Student: What is the starting design, and how does it sit on its target?

Tutor: It is a nanobody against a bacterial DUF1905 domain-containing protein. Residues are numbered sequentially along each chain, without an antibody numbering scheme.

Student: So these are the two chains.

Target: MNPNYSLARFTAILQKSTEKRGWTYVIWPESASFFGTRARVKVRASAEGEVFEGSFMPLGDGNHKLPLKGNFLELIEKEVGDQVSISILERLDTGPTCDIS

Starting nanobody: DVQLVESGGGLVQAGGSLGLSCAASGTIFSIYTMGWYRQAPGKQREMVATSNSRGKTYYADSAKGRFTISRDNAKNTVYLQMNSLKPEDTAVYYCNYIIYNEEGDATRYWGQGTQVTVSS

Predicted structure:
């Protein structure tokens, strides 16, 4: 795989929320600086070589978390505590969309 | 906006071999999981082989040992080499790529398909 096709790359430890529904996610500490916003950011990304579309959700401190959930974690063979490699391929929330499907 | 074009299908005798190609356009092919699926008359489309961007491959039981998926990232092409063909392998063969959502649900994007016919 050619890493020059990504906008950014980072690694992070997979974490799970202590809340009742138990979200699984990674945190990207430099994300607000990279994106230029503290708002939610929708992206196309790759985790361990599998392409997915997901949303960075703001944490209120300049960082974002990126949920990676059950079946997707099984697909990439990762569990809480594991290191996950993330590549940001494309930002999807820039500009208006027109659904003509 | 990625188009997939399969080629290499045709008529072949049982026990023979056939190589399929799937050319991708309009995207960086190397980052996607690519797959070959097939659909026989009256049946649902089924997985034959997949190759993820890390080079890991998966095969259906019916294909294991006889079929080989490979990819050439410089040519944006994925291949399926099919050996020891049987009449049961007769189907339209499709290539695809996959984009997941956060839940792990896959959206697959397909080519037009190429017909493989294996005569007894």
């Amino acid at each position: 795989m050619n890493p020059n096709y990504s906008l950014a790359r980072f690694t992070a430890i997979l974490q799970k929320s202590t809340e009742k529904r138990g979200w699984t996610y990674v945190i990207w500490p430099e994300s607000a600086s990279f994106f230029g916003t503290r708002a939610r950011v929708k992206v196309r990304a790759s985790a361990e070589g599998e392409v997915f579309e997901g949303s960075f959700m703001p944490l209120g401190d300049g960082n974002h978390k990126l949920p990676l959930k059950g079946n997707f974690l099984e697909l990439i063979e990762k569990e809480v505590g594991d290191q996950v490699s993330i590549s940001i391929l494309e930002r999807l929330d820039t500009g208006p969309t027109c659904d003509i499907s | 906006d990625v188009q997939l074009v399969e080629s290499g299908g045709g008529l072949v005798q049982a026990g023979g071999s056939l190589g399929l190609s799937c050319a991708a356009s309009g995207t960086i092919f190397s980052i996607y999981t690519m797959g070959w699926y097939r659909q026989a008359p009256g049946k649902q489309r089924e997985m034959v082989a997949t190759s993820n961007s890390r080079g890991k491959t998966y095969y259906a039981d019916s294909a294991k040992g006889r079929f080989t998926i490979s990819r050439d990232n410089a040519k944006n092409t994925v291949y399926l080499q099919m050996n020891s063909l049987k009449p049961e392998d007769t189907a339209v063969y499709y290539c695809n790529y996959i984009i997941y959502n956060e839940e792990g649900d896959a959206t697959r994007y397909w080519g037009q398909g190429t017909q493989v016919t294996v005569s007894s």

Tutor: Yes. The structures and binding effects are all computed estimates, untested by experiment. The binder's CDR3 runs along a target strand, where binder Y100 forms backbone hydrogen bonds with target V51 and E53. CDR1 lies against target Y5, V51 and L89, while CDR2 meets the target loop at E48 and G49 and reaches its E77.

Student: What does N101->S + E102->A do in the binder's CDR3?

Tutor: Predicted affinity stays about level, so the starting design remains the parent. Either side chain at 101 only grazes target F52, E53 and F72. Alanine at 102 gives up glutamate's contacts with target G54 and S55, but keeps the backbone hydrogen bond to K69 and adds one to E53. Binder Y100 also loses contact with target E50. The glutamate side chain seems dispensable here.

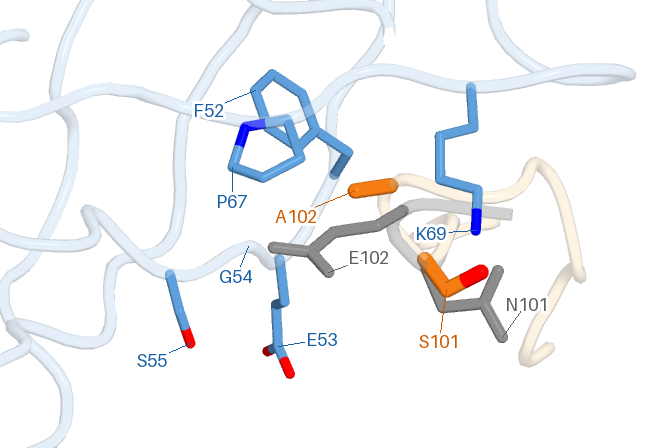
N101->S + E102->A near target F52, E53, G54 and K69, with old side chains gray, new ones orange and target residues blue. Dashes in these pictures mark polar contacts in a single prediction; a bond that most other predictions lack is treated as absent in the text.

Student: And S30->A + S53->A, in CDR1 and CDR2?

Tutor: There is little change in predicted affinity, and the parent stays. Position 30 only skims the target's N-terminal region. Alanine at 53 lacks the hydroxyl that bonds to the backbone of target G49, and only brushes that residue. That hydrogen bond appears to be worth little.

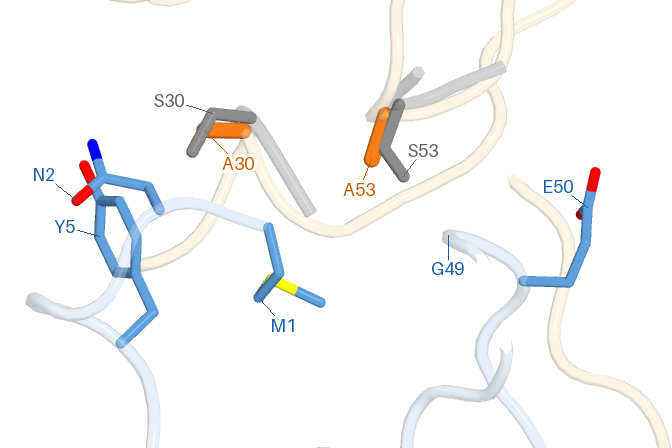
S30->A + S53->A with target N2, Y5, G49 and E50.

Student: What about I99->D in CDR3?

Tutor: Predicted affinity falls sharply, and no reliable binding arrangement emerges. The isoleucine nestles against target R44, V51, F52 and E53. Aspartate could in principle pair with that arginine, but it removes hydrophobic surface and brings a negative charge near target E53, a likely double penalty.

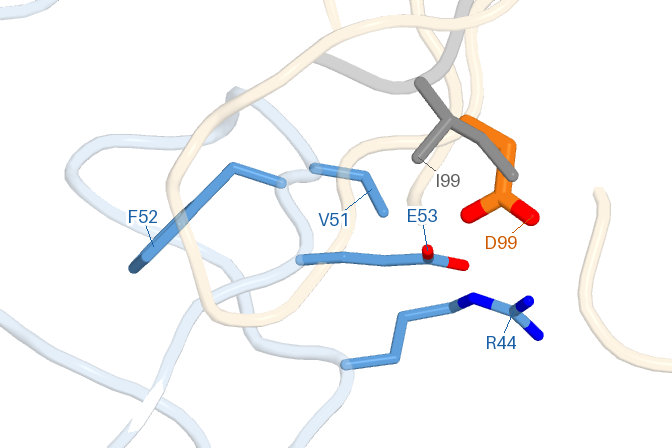
I99->D overlaid on the parent's pose, with target R44, V51, F52 and E53.

Student: How does S53->Y fare in CDR2?

Tutor: It brings a steep fall in predicted affinity, with no convincing model of the complex. Serine sits directly against target G49. Since the candidate with alanine here holds level, the tyrosine ring's bulk is a likelier cause than the lost hydrogen bond.

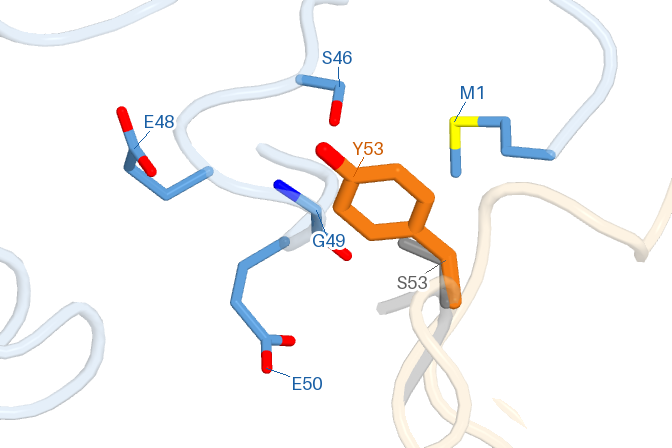
S53->Y overlaid on the parent's pose, with target E48, G49 and E50.

Student: And T107->S, farther along CDR3?

Tutor: Predicted affinity hardly moves, and the parent stands. Neither residue makes lasting contact with the target, so removing a methyl group has little to disturb.

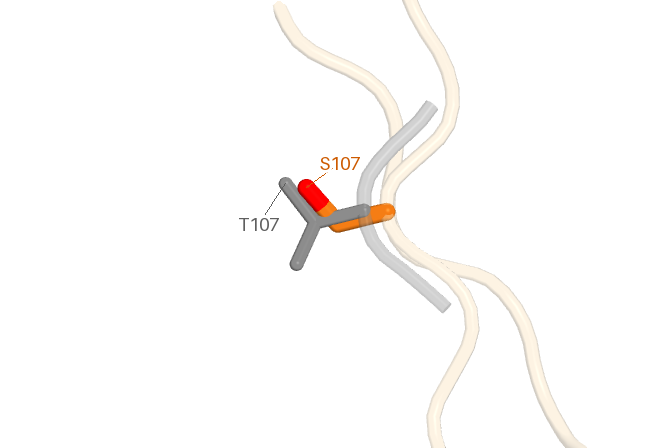
T107->S, with no target residue close enough to draw.

Student: What happens with I31->V + T33->K + E102->A, across CDR1 and CDR3?

Tutor: Predicted affinity rises, and this candidate becomes the parent. Lysine at 33 replaces threonine's hydrogen bond to target E50 with a salt bridge. Valine at 31 keeps target V51 and L89 while trading M1 for Y5. Alanine at 102 again bonds through its backbone to target E53 and K69, and binder E103 gains a backbone bond to target F72. The new charge pair is a plausible contributor, but no candidate isolates it.

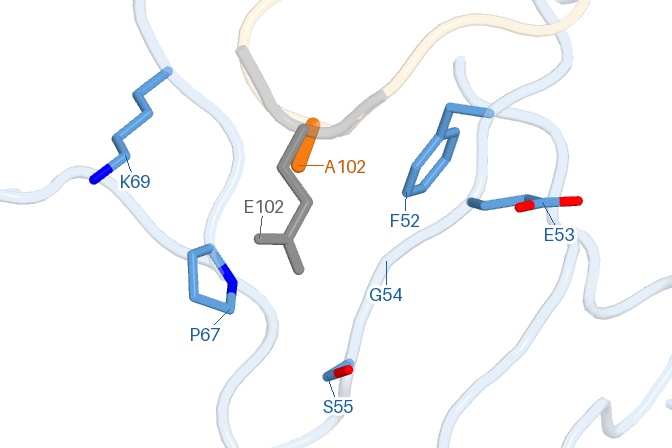
The E102->A mutation, with target E53, G54, S55 and K69.

Student: From that parent, what does Y32->I + G104->E do?

Tutor: The predicted affinity falls a long way, leaving no trustworthy placement for the binder. In CDR1, Y32 rests against target V51, and isoleucine may not reproduce the ring's fit. In CDR3, G104 lightly touches target N71 and F72, and glutamate adds bulk and charge while restricting the backbone. Either mutation could be responsible.

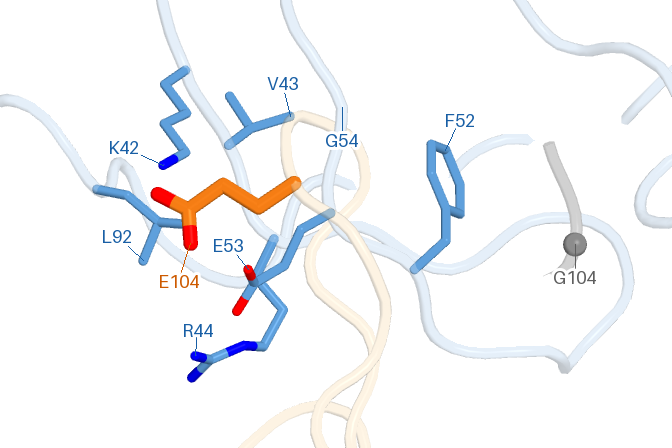
G104->E overlaid on the parent's pose, with target R44, F52, E53 and G54.

Student: What about S53->G in CDR2?

Tutor: Here predicted affinity rises, and the glycine is carried forward. The serine's hydrogen bond to target G49 gives way to one between the two backbones. Next door, binder N52 now lies against target G49 and E50 and hydrogen bonds to E50. Glycine probably lets the loops settle closer, which fits alanine being tolerated and tyrosine not.

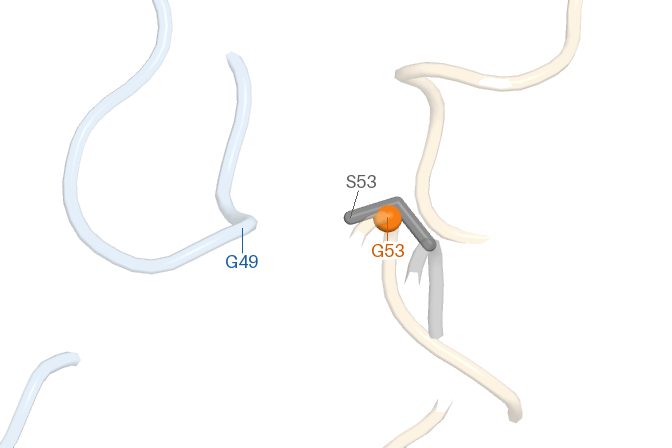
S53->G beside target G49.

Student: And I28->P + N101->R + A102->T?

Tutor: This candidate suffers a large fall in predicted affinity and has no dependable pose. In the parent, CDR1's I28 leans on target Y5, N101 grazes the target strand, and A102 bonds to the backbone of target E53 and K69. Proline could distort CDR1, while long arginine or branched threonine could crowd the CDR3 pairing. Their effects cannot be separated.

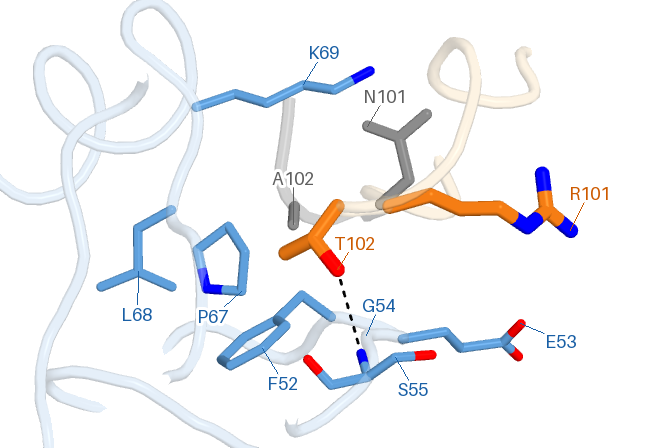
N101->R + A102->T with target F52, E53, G54 and K69.

Student: What does N52->L do in CDR2?

Tutor: Predicted affinity falls heavily. Leucine is similar in size to asparagine, but cannot supply its side-chain hydrogen bond to target E50, and it holds no stable contact. Binder G53 also loses its bond to target G49, and the salt bridges from binder R54 and K56 to target E48 and E77 disappear. The asparagine seems to position the whole loop.

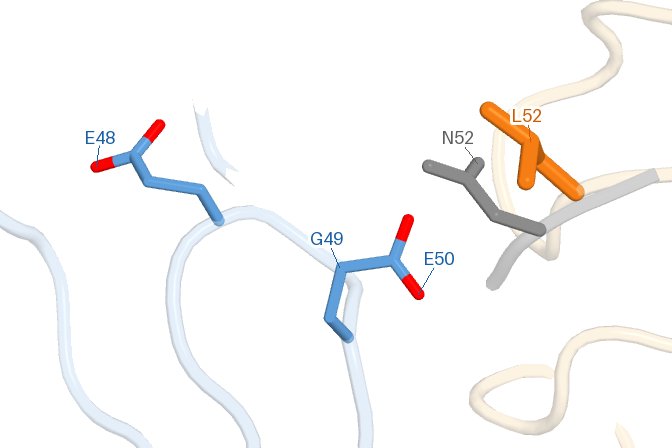
N52->L with target E48, G49 and E50.

Student: How about G53->S + N101->S + A102->E?

Tutor: Predicted affinity falls, so the parent is kept. Glutamate at 102 adds contacts with target G54, S55 and P67, plus a salt bridge to K69. With serine at 53, though, binder N52 no longer fits snugly against target G49 and E50. Undoing the glycine's benefit is the likeliest explanation, and the extra CDR3 contacts evidently do not compensate.

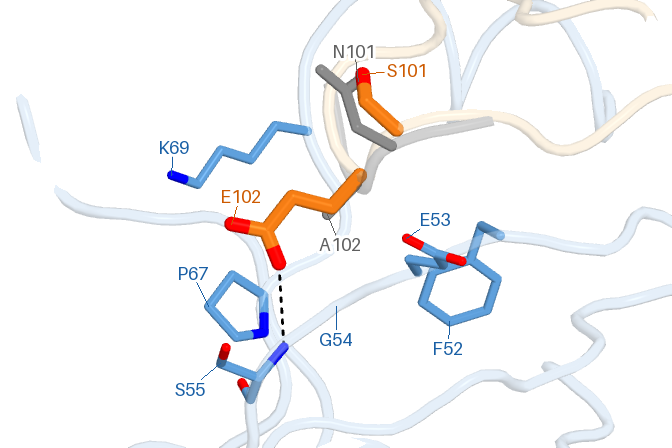
N101->S + A102->E with target G54, S55, P67 and K69.

Student: And E103->L in CDR3?

Tutor: Predicted affinity is essentially unchanged, as is the parent. Leucine still lies against target K69, although the backbone bond to target F72 goes. Lysine has a long hydrocarbon stem that either side chain can touch, which may be why the negative charge is optional.

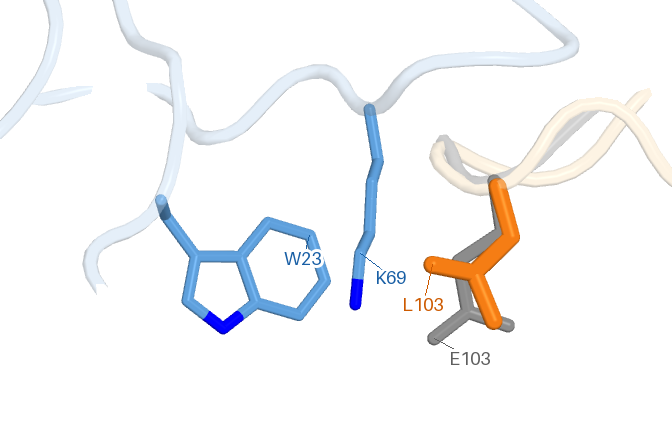
E103->L with target W23 and K69.

Student: What comes of T27->I + R108->K, in CDR1 and CDR3?

Tutor: A rise in predicted affinity makes this the new parent. Neither position has a persistent target contact before or after, so the contacts do not explain the gain. An effect on loop shape is possible, but speculative.

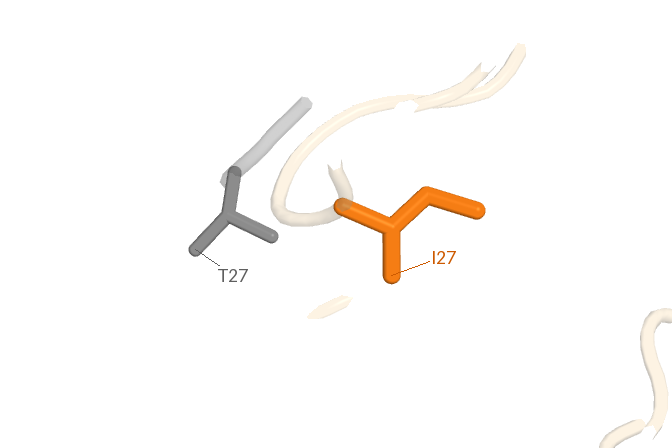
T27->I, with no target residue near enough to show.

Student: What about V31->I + N101->S + E103->D?

Tutor: These leave predicted affinity about the same and are not kept. Isoleucine at 31 touches target L89 but loses V51, and serine at 101 remains peripheral. The shorter aspartate at 103 still contacts target K69, without the salt bridge glutamate makes in this parent. That again suggests the charge pair matters little.

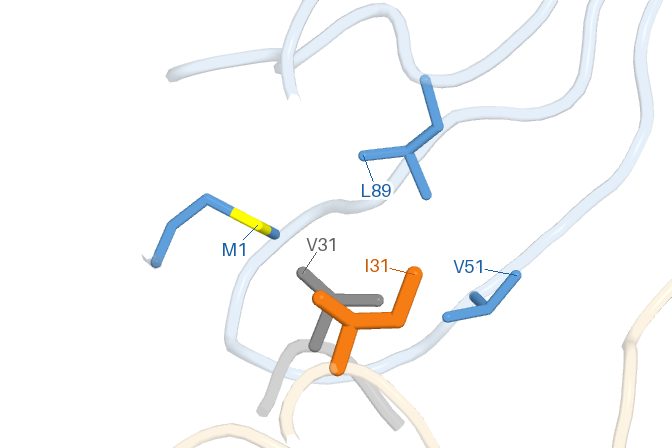
V31->I with target M1, V51 and L89.

Student: And Y32->V + K33->S + A102->G?

Tutor: Predicted affinity falls drastically, and the complex cannot be modelled with confidence. The candidate removes the ring against target V51 and the lysine paired with target E50, and may loosen the backbone that bonds to target E53 and K69. Both candidates that replace binder Y32 fare poorly, but both carry other mutations, so its importance remains an inference.

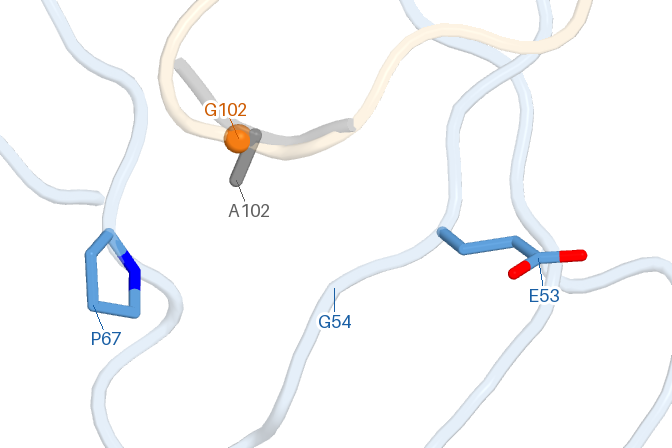
A102->G with target E53, G54 and P67.

Student: What does Y58->E + Y100->F + N101->P give?

Tutor: Predicted affinity falls. Phenylalanine at 100 preserves tyrosine's backbone bonds and its contacts with target E50, F52, F72 and L75. Glutamate at 58 loses a faint contact with target E77, whose charge it shares. With proline at 101, binder A102 and E103 let go of target K69, although binder G104 gains a backbone bond to it. Proline reshaping CDR3 is a plausible cause, but is not isolated.

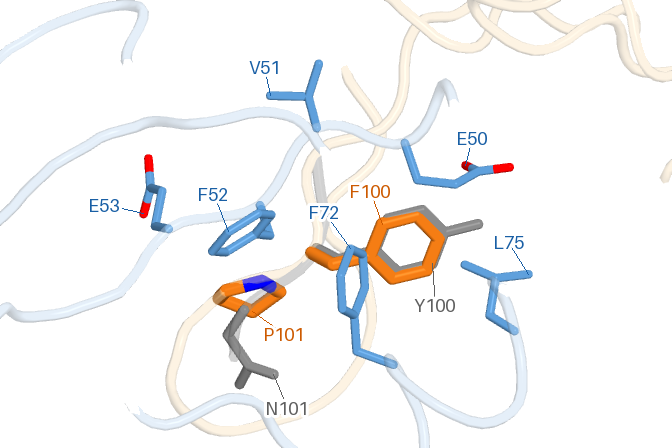
Y100->F + N101->P with target E50, F52, E53, F72 and L75.

Student: And I28->V in CDR1?

Tutor: Predicted affinity holds steady, and the parent remains. Valine still reaches target Y5, and binder E103 regains its backbone bond to target F72. Either branched hydrophobic side chain appears sufficient against that ring.

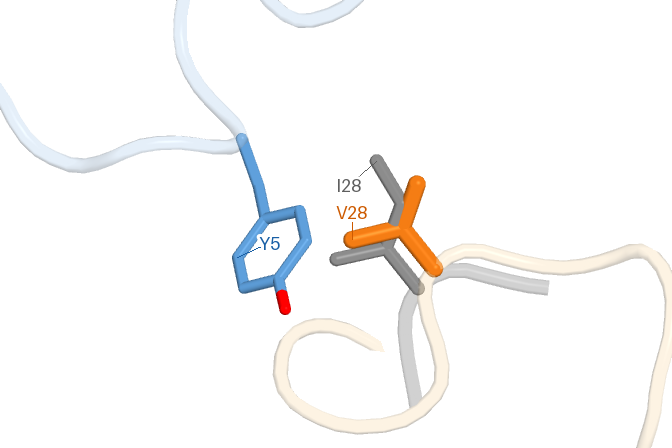
I28->V beside target Y5.

Student: What about K33->I + I99->L?

Tutor: The fall in predicted affinity is large, with no credible docked arrangement. Isoleucine at 33 cannot form lysine's salt bridge to target E50 and would set a nonpolar group beside that charge. Leucine at 99 stays hydrophobic, but branches differently and may fit less well against target R44, V51, F52 and E53. Either or both could matter.

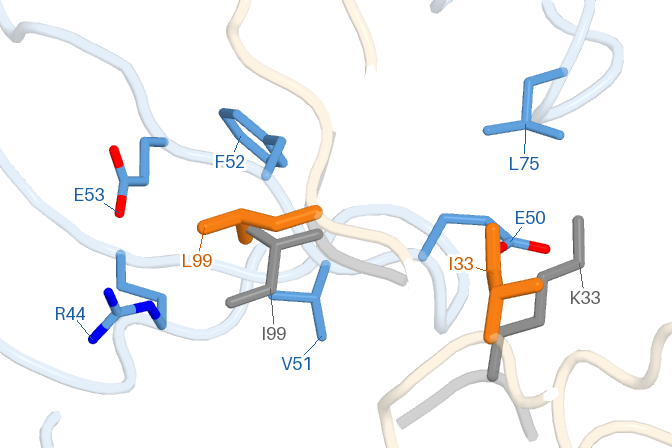
K33->I + I99->L with target R44, E50, V51, F52 and E53.

Student: Which design comes out best overall?

Tutor: The one carrying T27->I + I31->V + T33->K + S53->G + E102->A + R108->K. Its predicted affinity is far above the starting design's, and its interface is modelled with confidence.

Final nanobody: DVQLVESGGGLVQAGGSLGLSCAASGIIFSVYKMGWYRQAPGKQREMVATSNGRGKTYYADSAKGRFTISRDNAKNTVYLQMNSLKPEDTAVYYCNYIIYNAEGDATKYWGQGTQVTVSS

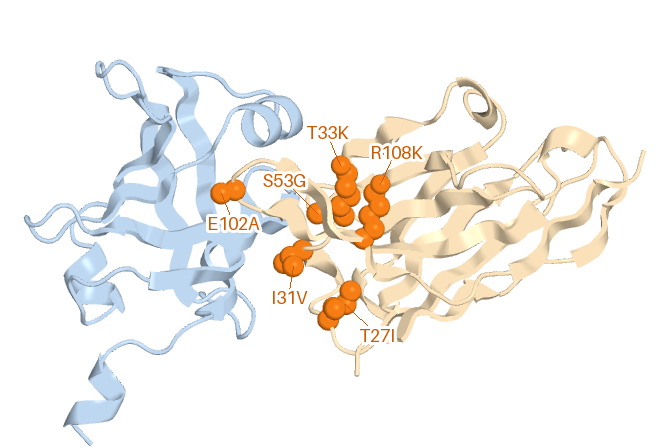
The final complex, with the target pale blue, the binder pale orange and side chains that differ from the start as orange spheres.

Student: So what does this target want from a binder?

Tutor: The predictions favor a CDR3 that pairs with the backbone of target V51, E53 and K69, with isoleucine at binder 99 and an aromatic ring at 100 against target F52, F72 and L75. Alanine suffices at 102, and 103 needs no charge. In CDR1, they favor branched hydrophobic residues at 28 and 31, and probably tyrosine at 32, against target Y5, V51 and L89.

Facing the target's acidic E48, E50 and E77, they favor polar and positive partners: binder K33, N52, R54 and K56, though the last two are never varied. Glycine is preferred at binder 53, next to target G49. The clearest things to avoid are bulk at 53, a nonpolar replacement at 52 and negative charge at 99. Proline at 28 or 101, and serine or isoleucine at 33, are also suspect, on the weaker evidence of combined mutations.